Designing a minibinder against CheW

An isoleucine on a strand of the chemotaxis protein CheW, from Planctomycetia, offers a binder both a backbone to pair with and a hydrophobic side chain to cover. Our 63-residue minibinder starts out using both.

Target: MTSNNSTAVIDETQTTQYVTFYVGKLLIGLPIDQVQEINRHFDVTQVPHADASIRGVINLRGEVVSVLDLPKILGFGPAEVTRTSRNVIIHHLGERIGLIVDDIADILPIPKNEIRIAPANVKGVEGRFFRGVYTTNTQIAVILDVSETLATDSNASQT

Starting binder: QSAFARFLERNRKRLAALVEQFMNKGSISLSAFFDDDDDDDDEYFFYLFQFLKAFFRYLRELQ

Predicted starting complex, target first:
């Protein structure tokens, strides 16, 4: 009858690949499936009256993409674009958003069961910005909560 | 021939080395790829990510 079981078994040790990058000394990760591309398009068009966390917009192959100043959002101050800076383009809730970061690091396999609840503060950054934390012998990687990052960008006060 | 197919063909050895590195070390160092001063950085990075996403999706489906 059911001689073939085609359903994959989801294992708690199953790994997901994370793109990692630095903002200051903080190592941040996002699932690779959420990252569309990484480029060096910092030539933004300023948006009058935009939230202070929005650096501007770019035209990415005919689509307008908002570029966020992630270092500023996380409390490191405005991004200082250098040779190693990158614009990480992500998909979030059907939208494409650019995140300015200071440097790209590695793609890391992270087992789901090794992601812990983020503490209230990680290297001076409020834990509410992170969905979790992954710790190795040599470093701590935080998993960015994009929704909280955007809420801070839009919520300096009530609506 | 699509731009992605041309990317795969031109970069066959480099991509194979990346896969081999992943199979041996369990991670991929992206910084080495992005530190090159290359005029085609944006296009290269775009297709590199498309390749990596497809590769990891393939691995998940094998499990």
């Amino acid at each position: 009858m059911t001689s073939n079981n085609s359903t994959a078994v989801i294992d708690e040790t199953q790994t997901t690949q994370y793109v990692t990058f630095y903002v200051g000394k903080l190592l941040i990760g996002l699932p690779i499936d959420q990252v569309q591309e990484i480029n060096r398009h910092f030539d933004v068009t300023q948006v009058p009256h935009a939230d202070a966390s929005i650096r501007g917009v770019i035209n990415l192959r005919g689509e307008v993409v908002s570029v966020l100043d992630l270092p500023k959002i996380l409390g490191f101050g405005p991004a200082e674009v250098t040779r190693t800076s990158r614009n990480v383009i992500i998909h979030h809730l059907g939208e494409r958003i650019g995140l300015i970061v200071d440097d790209i690091a590695d793609i890391l396999p992270i087992p789901k069961n090794e992601i812990r609840i983020a503490p209230a503060n990680v290297k001076g950054v409020e834990g509410r910005f992170f969905r979790g934390v992954y710790t190795t012998n040599t470093q701590i990687a935080v998993i960015l909560d994009v929704s909280e990052t955007l809420a801070t960008d839009s919520n300096a006060s009530q609506t | 021939q699509s731009a992605f197919a041309r990317f795969l063909e031109r970069n066959r050895k480099r991509l194979a080395a990346l896969v081999e590195q992943f199979m041996n070390k369990g991670s991929i160092s992206l910084s080495a790829f992005f530190d090159d001063d290359d005029d085609d950085d944006d296009e290269y990075f775009f297709y590199l990510f498309q390749f990596l996403k497809a590769f990891f999706r393939y691995l998940r489906e094998l499990q």

That isoleucine is CheW's Ile107. Every structure and effect described here comes from computational prediction, not measurement. Replacements are always in the binder, and each candidate is compared with the parent sequence, the best design so far.

Is predicted binding better after p.Phe22Tyr, p.Leu30Tyr, p.Phe45Tyr and p.Phe56Asn?

Result: No, it is worse, and the binder cannot be placed reliably. Leu30 covered CheW's Ile104 and Ile107, and Phe56 its Gln17, Ile32 and Ile107. Polar groups may suit this surface poorly, but no single replacement can be blamed.

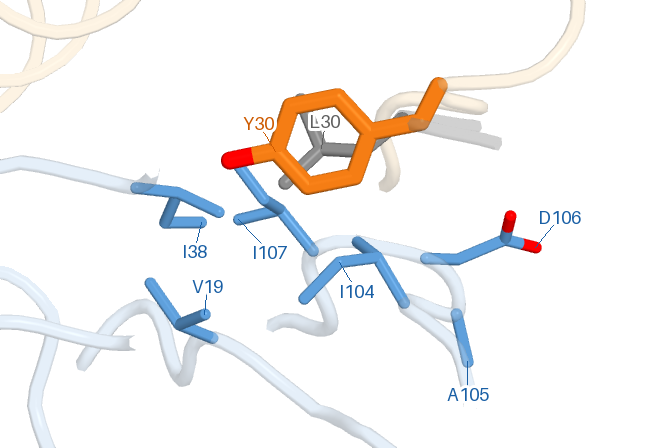
p.Leu30Tyr near CheW's Ile104 and Ile107, with the old side chain gray, the new one orange and target residues blue. These views use one predicted model apiece and draw its polar contacts as dashes; the description keeps to bonds found in a majority of the models.

What do p.Asp41Asn, p.Lys53Arg, p.Phe56Tyr and p.Arg60Phe do to predicted binding?

Result: They impair it greatly, leaving no trustworthy pose. Phenylalanine cannot reproduce Arg60's salt bridge with CheW's Asp33, though the other replacements may matter too.

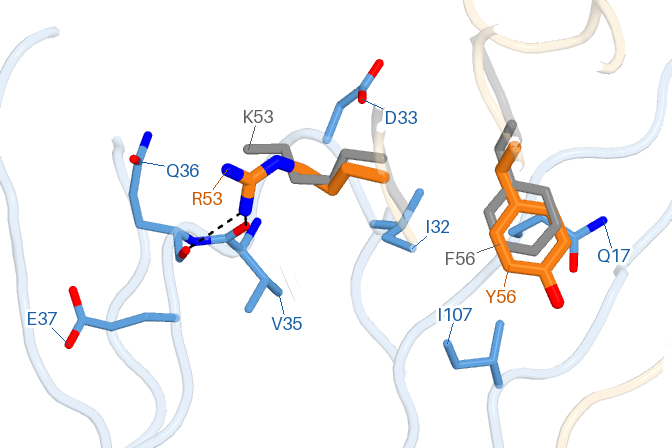
p.Lys53Arg and p.Phe56Tyr near CheW's Ile32, Asp33 and Val35.

Would p.Phe45Asp make a stronger or weaker binder in the model?

Result: Stronger. Phe45, in the third helix, only grazed CheW's Ile38 and Arg86. Aspartate forms salt bridges with the target's Arg40 and Arg86, so charge pairing probably explains the gain. This candidate becomes the parent sequence.

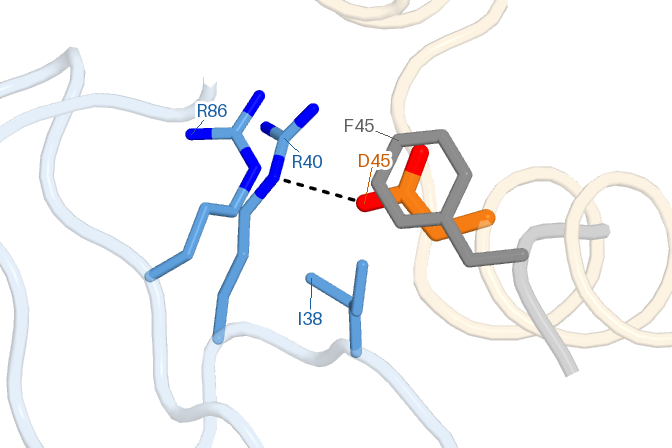
p.Phe45Asp with CheW's Ile38, Arg40 and Arg86.

Do p.Phe34Met and p.Phe46Tyr improve predicted binding?

Result: Yes, greatly. In the second helix, Phe34 lay against CheW's Ile38 and Arg86. Flexible methionine reaches Ile38 and Ile104, while its backbone hydrogen-bonds to Arg40 and Arg86. Tyr46 keeps its predecessor's packing on the target's Glu37 and Arg61. Credit is shared, and both replacements are carried forward.

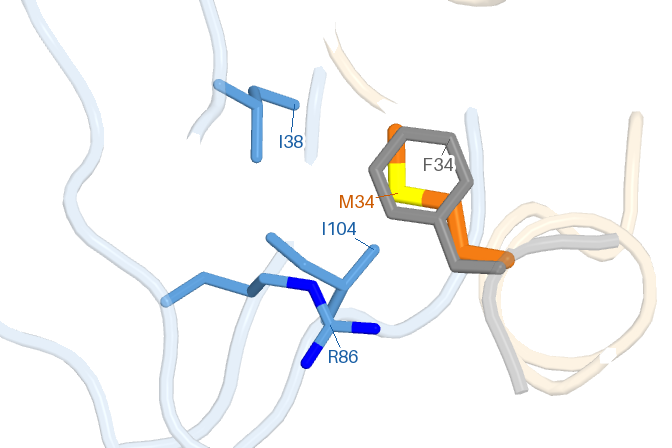
p.Phe34Met with CheW's Ile38, Arg86 and Ile104.

How does p.Phe22Asp affect predicted binding?

Result: It impairs it. Phe22, in the first helix, just brushed CheW's Gln17, and aspartate makes no lasting contact. So small a contact hardly explains the loss.

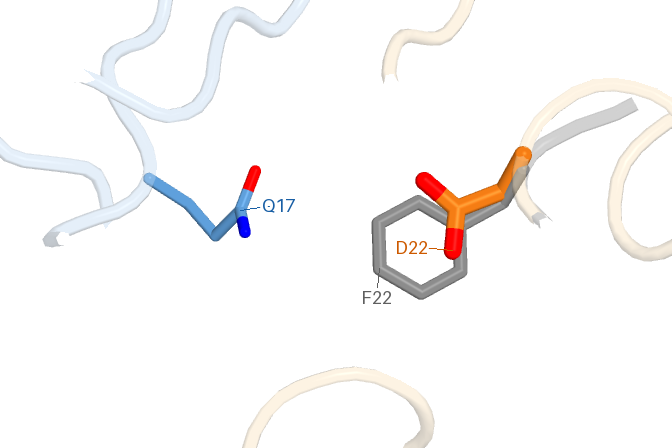
p.Phe22Asp near CheW's Gln17.

With p.Phe22Tyr, p.Gly26Leu, p.Met34Tyr and p.Phe56Leu, is the modelled binder stronger or weaker?

Result: Much weaker, with no dependable placement. Tyrosine may fit badly where Met34 met CheW's Ile38 and Ile104, or leucine may strain the loop at Gly26. The causes cannot be separated.

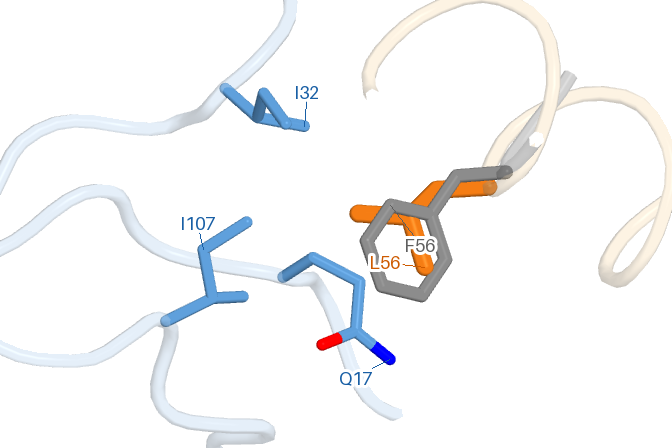
p.Phe56Leu near CheW's Gln17, Ile32 and Ile107.

Is predicted binding better after p.Asp35Asn?

Result: Not better; about the same. This loop residue trades a salt bridge with CheW's Arg83 for hydrogen bonds to its Arg86 and Asp103, apparently an even exchange. The parent sequence stays.

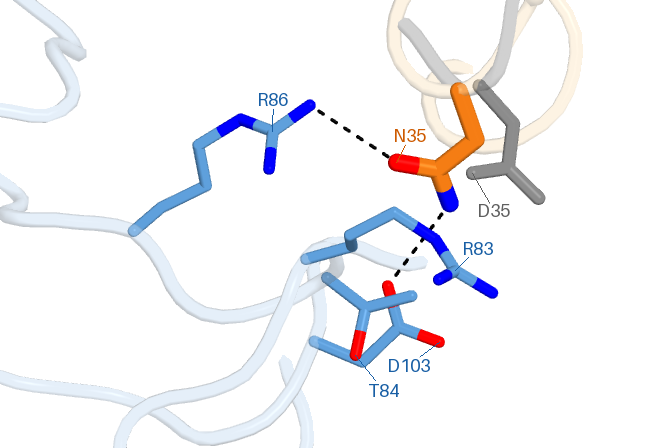
p.Asp35Asn among CheW's Arg83, Arg86 and Asp103.

What do p.Met34Phe and p.Phe49Leu do to predicted binding?

Result: They impair it severely. Phe49, in the third helix, spanned CheW's Val19, Ile32 and Val35 through Ile38; the smaller leucine reaches only Ile32, Val35 and Glu37. Position 34 loses the target's Ile104, and Asp45 its bridge to Arg86. Thinner packing is a likely cause.

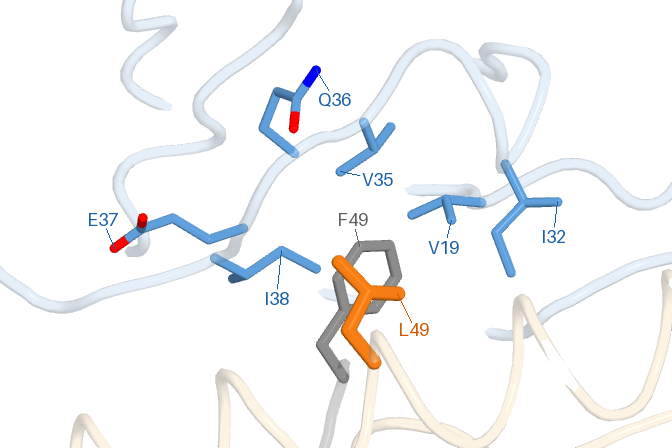
p.Phe49Leu against CheW's Val19, Ile32 and Val35 through Ile38.

Would p.Gly26Met and p.Ile28Phe strengthen or weaken predicted binding?

Result: Weaken it, by a wide margin. Phe28 keeps the backbone bond to CheW's Ile107 and adds packing there, but Met26 finds no steady partner and Asp45 loses the target's Arg86. Perhaps this loop accommodates the new side chains poorly.

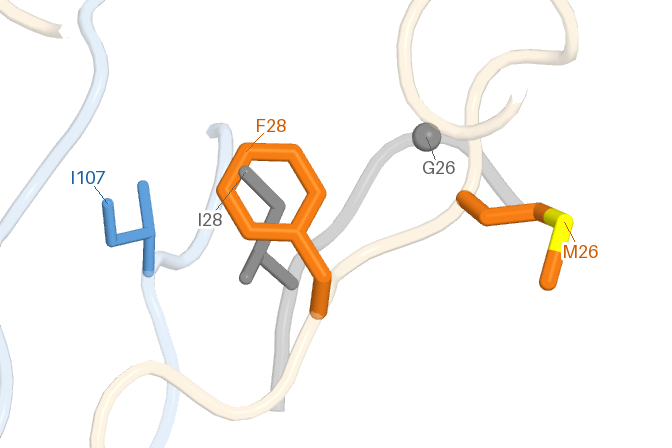
p.Ile28Phe and p.Gly26Met near CheW's Ile107.

Do p.Phe22Asp and p.Gln50Asn improve predicted binding?

Result: No, it is far worse. Gln50 hydrogen-bonded to the backbone of CheW's Gln36, which the shorter asparagine scarcely reaches. Asp22 was already unfavorable alone, so that bond cannot take all the blame.

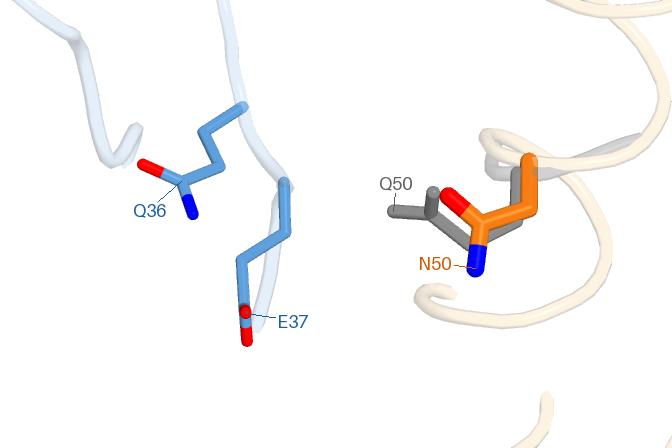
p.Gln50Asn beside CheW's Gln36 and Glu37.

How do p.Ile28Tyr, p.Leu52Ile, p.Lys53Ile and p.Phe56Ser affect predicted binding?

Result: They impair it sharply. Tyr28 and Ile52 gain packing on CheW's Ile107. However, Ile53 lacks the amino group for lysine's hydrogen bonds to the target backbone at Val35 and Gln36, and little Ser56 gives up most of phenylalanine's contact. These losses may outweigh the gains.

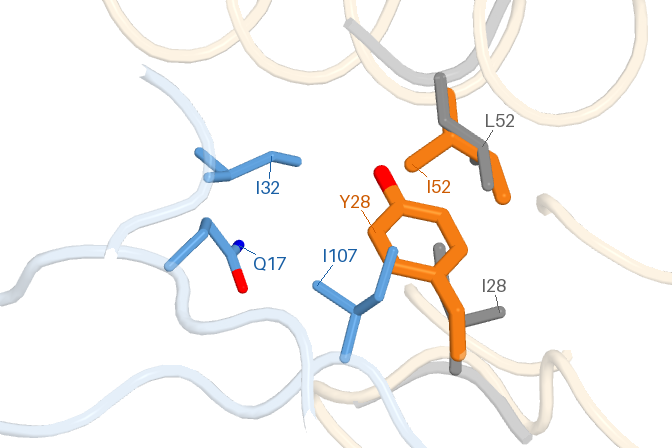
p.Ile28Tyr and p.Leu52Ile near CheW's Gln17, Ile32 and Ile107.

Does p.Asp45Gln give a stronger or weaker modelled binder?

Result: Weaker. Neutral glutamine loses the salt bridges to CheW's Arg40 and Arg86, and binder Ser31 loses its backbone bond to the target's Ala105. Polarity without negative charge appears insufficient here.

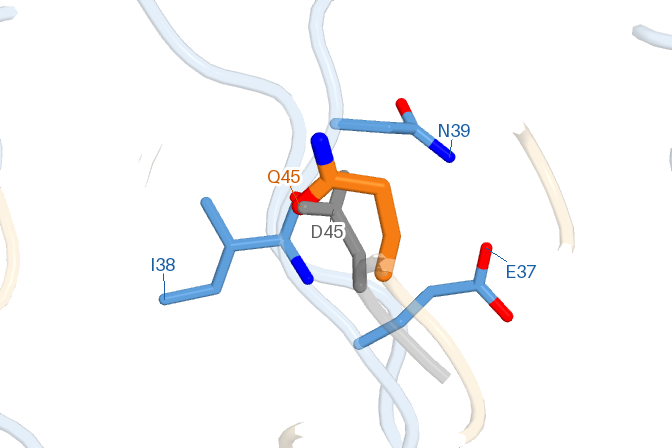
p.Asp45Gln near CheW's Glu37, Ile38 and Asn39, with the old binder laid onto the new pose.

Is predicted binding better after p.Ser29Ala, p.Asp35Gln, p.Phe56Trp and p.Arg60Lys?

Result: No, it is worse. Lys60 preserves the bridge to CheW's Asp33, and Ala29 remains peripheral. Gln35 loses the target's Arg83, and Trp56 packs only on Gln17, leaving Ile32 and Ile107. Which change matters is unclear.

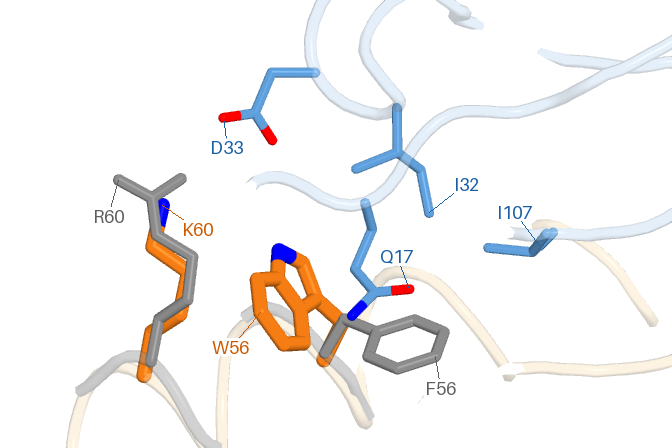
p.Phe56Trp and p.Arg60Lys near CheW's Gln17, Ile32, Asp33 and Ile107.

What does p.Phe49Tyr do to predicted binding?

Result: It leaves it essentially unchanged. The ring keeps its packing, and the hydroxyl bonds to CheW's backbone at Ile32 and Val35. Binder Lys53 loses its own bond to Val35, possibly cancelling the benefit. Phe49 stays.

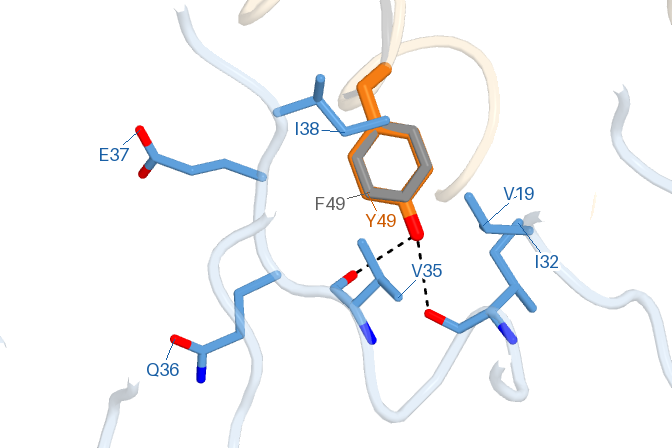
p.Phe49Tyr against CheW's Val19, Ile32 and Val35 through Ile38.

Would p.Ile28Leu make the modelled binder stronger or weaker?

Result: Weaker. Leucine keeps the backbone bond to CheW's Ile107 and even adds packing, so contacts do not explain this. Isoleucine's branching near the backbone may better support an extended, strand-pairing shape.

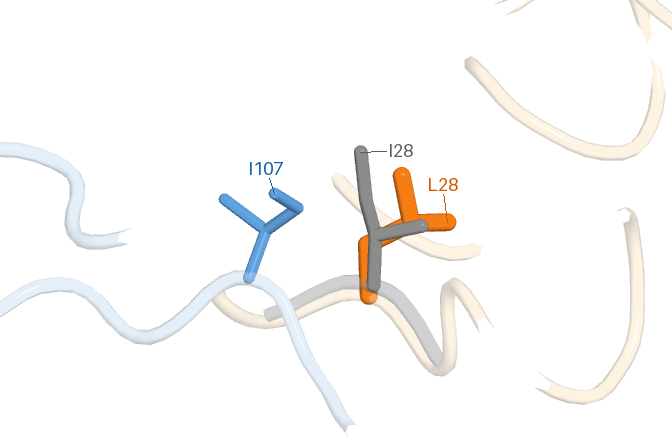
p.Ile28Leu beside CheW's Ile107.

Do p.Ser27Tyr, p.Ser31Tyr, p.Asp45Trp and p.Phe49Val improve predicted binding?

Result: No, it is much worse. The binder shifts, and positions 30 and 31 lose their backbone pairing with CheW's Ala105. Trp45 swaps salt bridges for packing on the target's Ile38 and Ile104, while Val49 retains only Ile38. Several anchors go at once, probably explaining the drop.

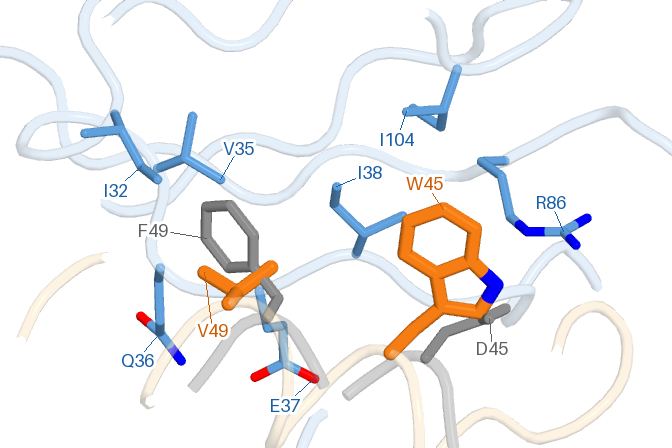
p.Phe49Val and p.Asp45Trp near CheW's Ile38, Arg86 and Ile104.

How do p.Tyr47Leu, p.Gln50Arg, p.Phe56Ile and p.Leu59Val affect predicted binding?

Result: They enhance it, although the contacts hardly show why. Positions 47 and 59 have no steady target contact before or after. Arg50 forfeits the bond to CheW's Gln36, and Ile56 packs only on its Gln17, which binder Phe22 now packs against too. These third-helix replacements are carried forward together.

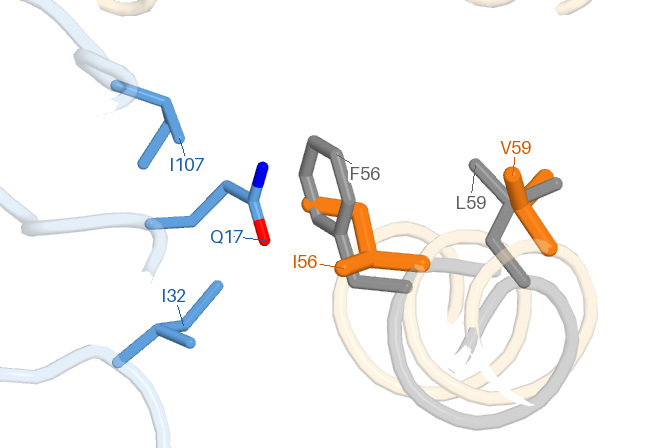
p.Phe56Ile and p.Leu59Val near CheW's Gln17, Ile32 and Ile107.

With p.Ser31Ile, p.Asp36Gln, p.Asp45Glu and p.Lys53Tyr, is predicted binding stronger or weaker?

Result: Weaker. Glu45 keeps its salt bridges and Ile31 its backbone pairing. But binder Gln36 leaves CheW's Arg83, Tyr53 bonds to the target's Asp33 instead of Val35, and Met34 loses Ile104 and Arg86. These losses may add up.

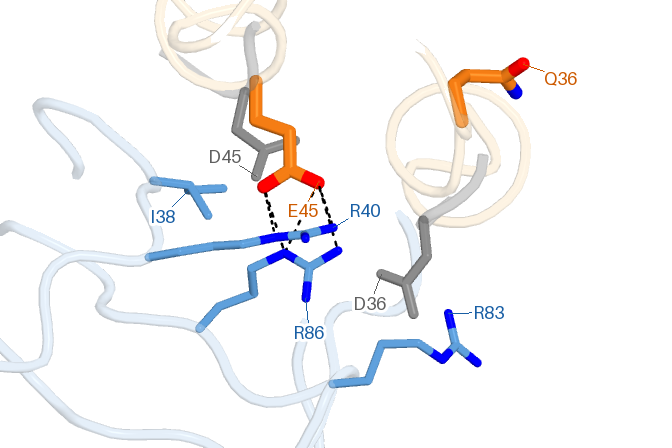
p.Asp45Glu and p.Asp36Gln near CheW's Arg40, Arg83 and Arg86.

The best design carries p.Phe34Met, p.Phe45Asp, p.Phe46Tyr, p.Tyr47Leu, p.Gln50Arg, p.Phe56Ile and p.Leu59Val. Its interface is confidently modelled, and it is predicted to bind far better than the starting binder.

Final binder: QSAFARFLERNRKRLAALVEQFMNKGSISLSAFMDDDDDDDDEYDYLLFRFLKAFIRYVRELQ

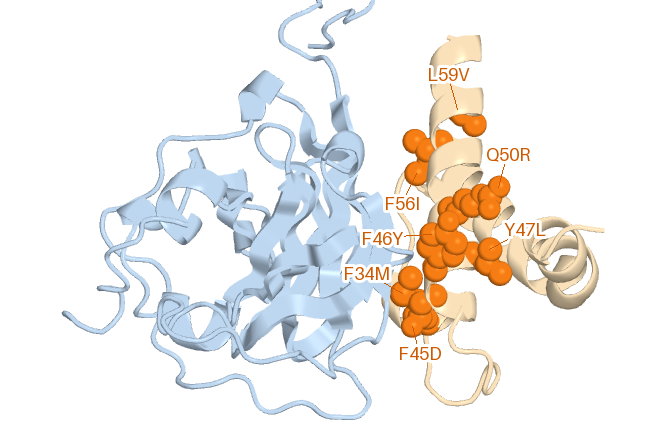
The final complex, with CheW pale blue, the binder pale orange and side chains that differ from the start as orange spheres.

Against CheW, the predictions favor backbone pairing from binder Ile28, Leu30 and Ser31 to the target's Ile107 and Ala105, with Leu30 and Met34 supplying hydrophobic cover over Ile104, Ile107 and Ile38. They favor a negative charge at position 45, facing the target's Arg40 and Arg86, and an aromatic ring at 49, either phenylalanine or tyrosine, across the patch around Val19, Ile32 and Ile38. Around these, the best design sets Tyr46 on CheW's Glu37 and Arg61, Lys53 on the Val35 backbone and Arg60 against Asp33.

The predictions argue against removing the charge at 45, putting aspartate at 22 or exchanging Ile28 even for leucine. Less certainly, because the evidence comes from combined replacements, they also disfavor shrinking residue 49, enlarging Gly26 and replacing Met34 with a ring.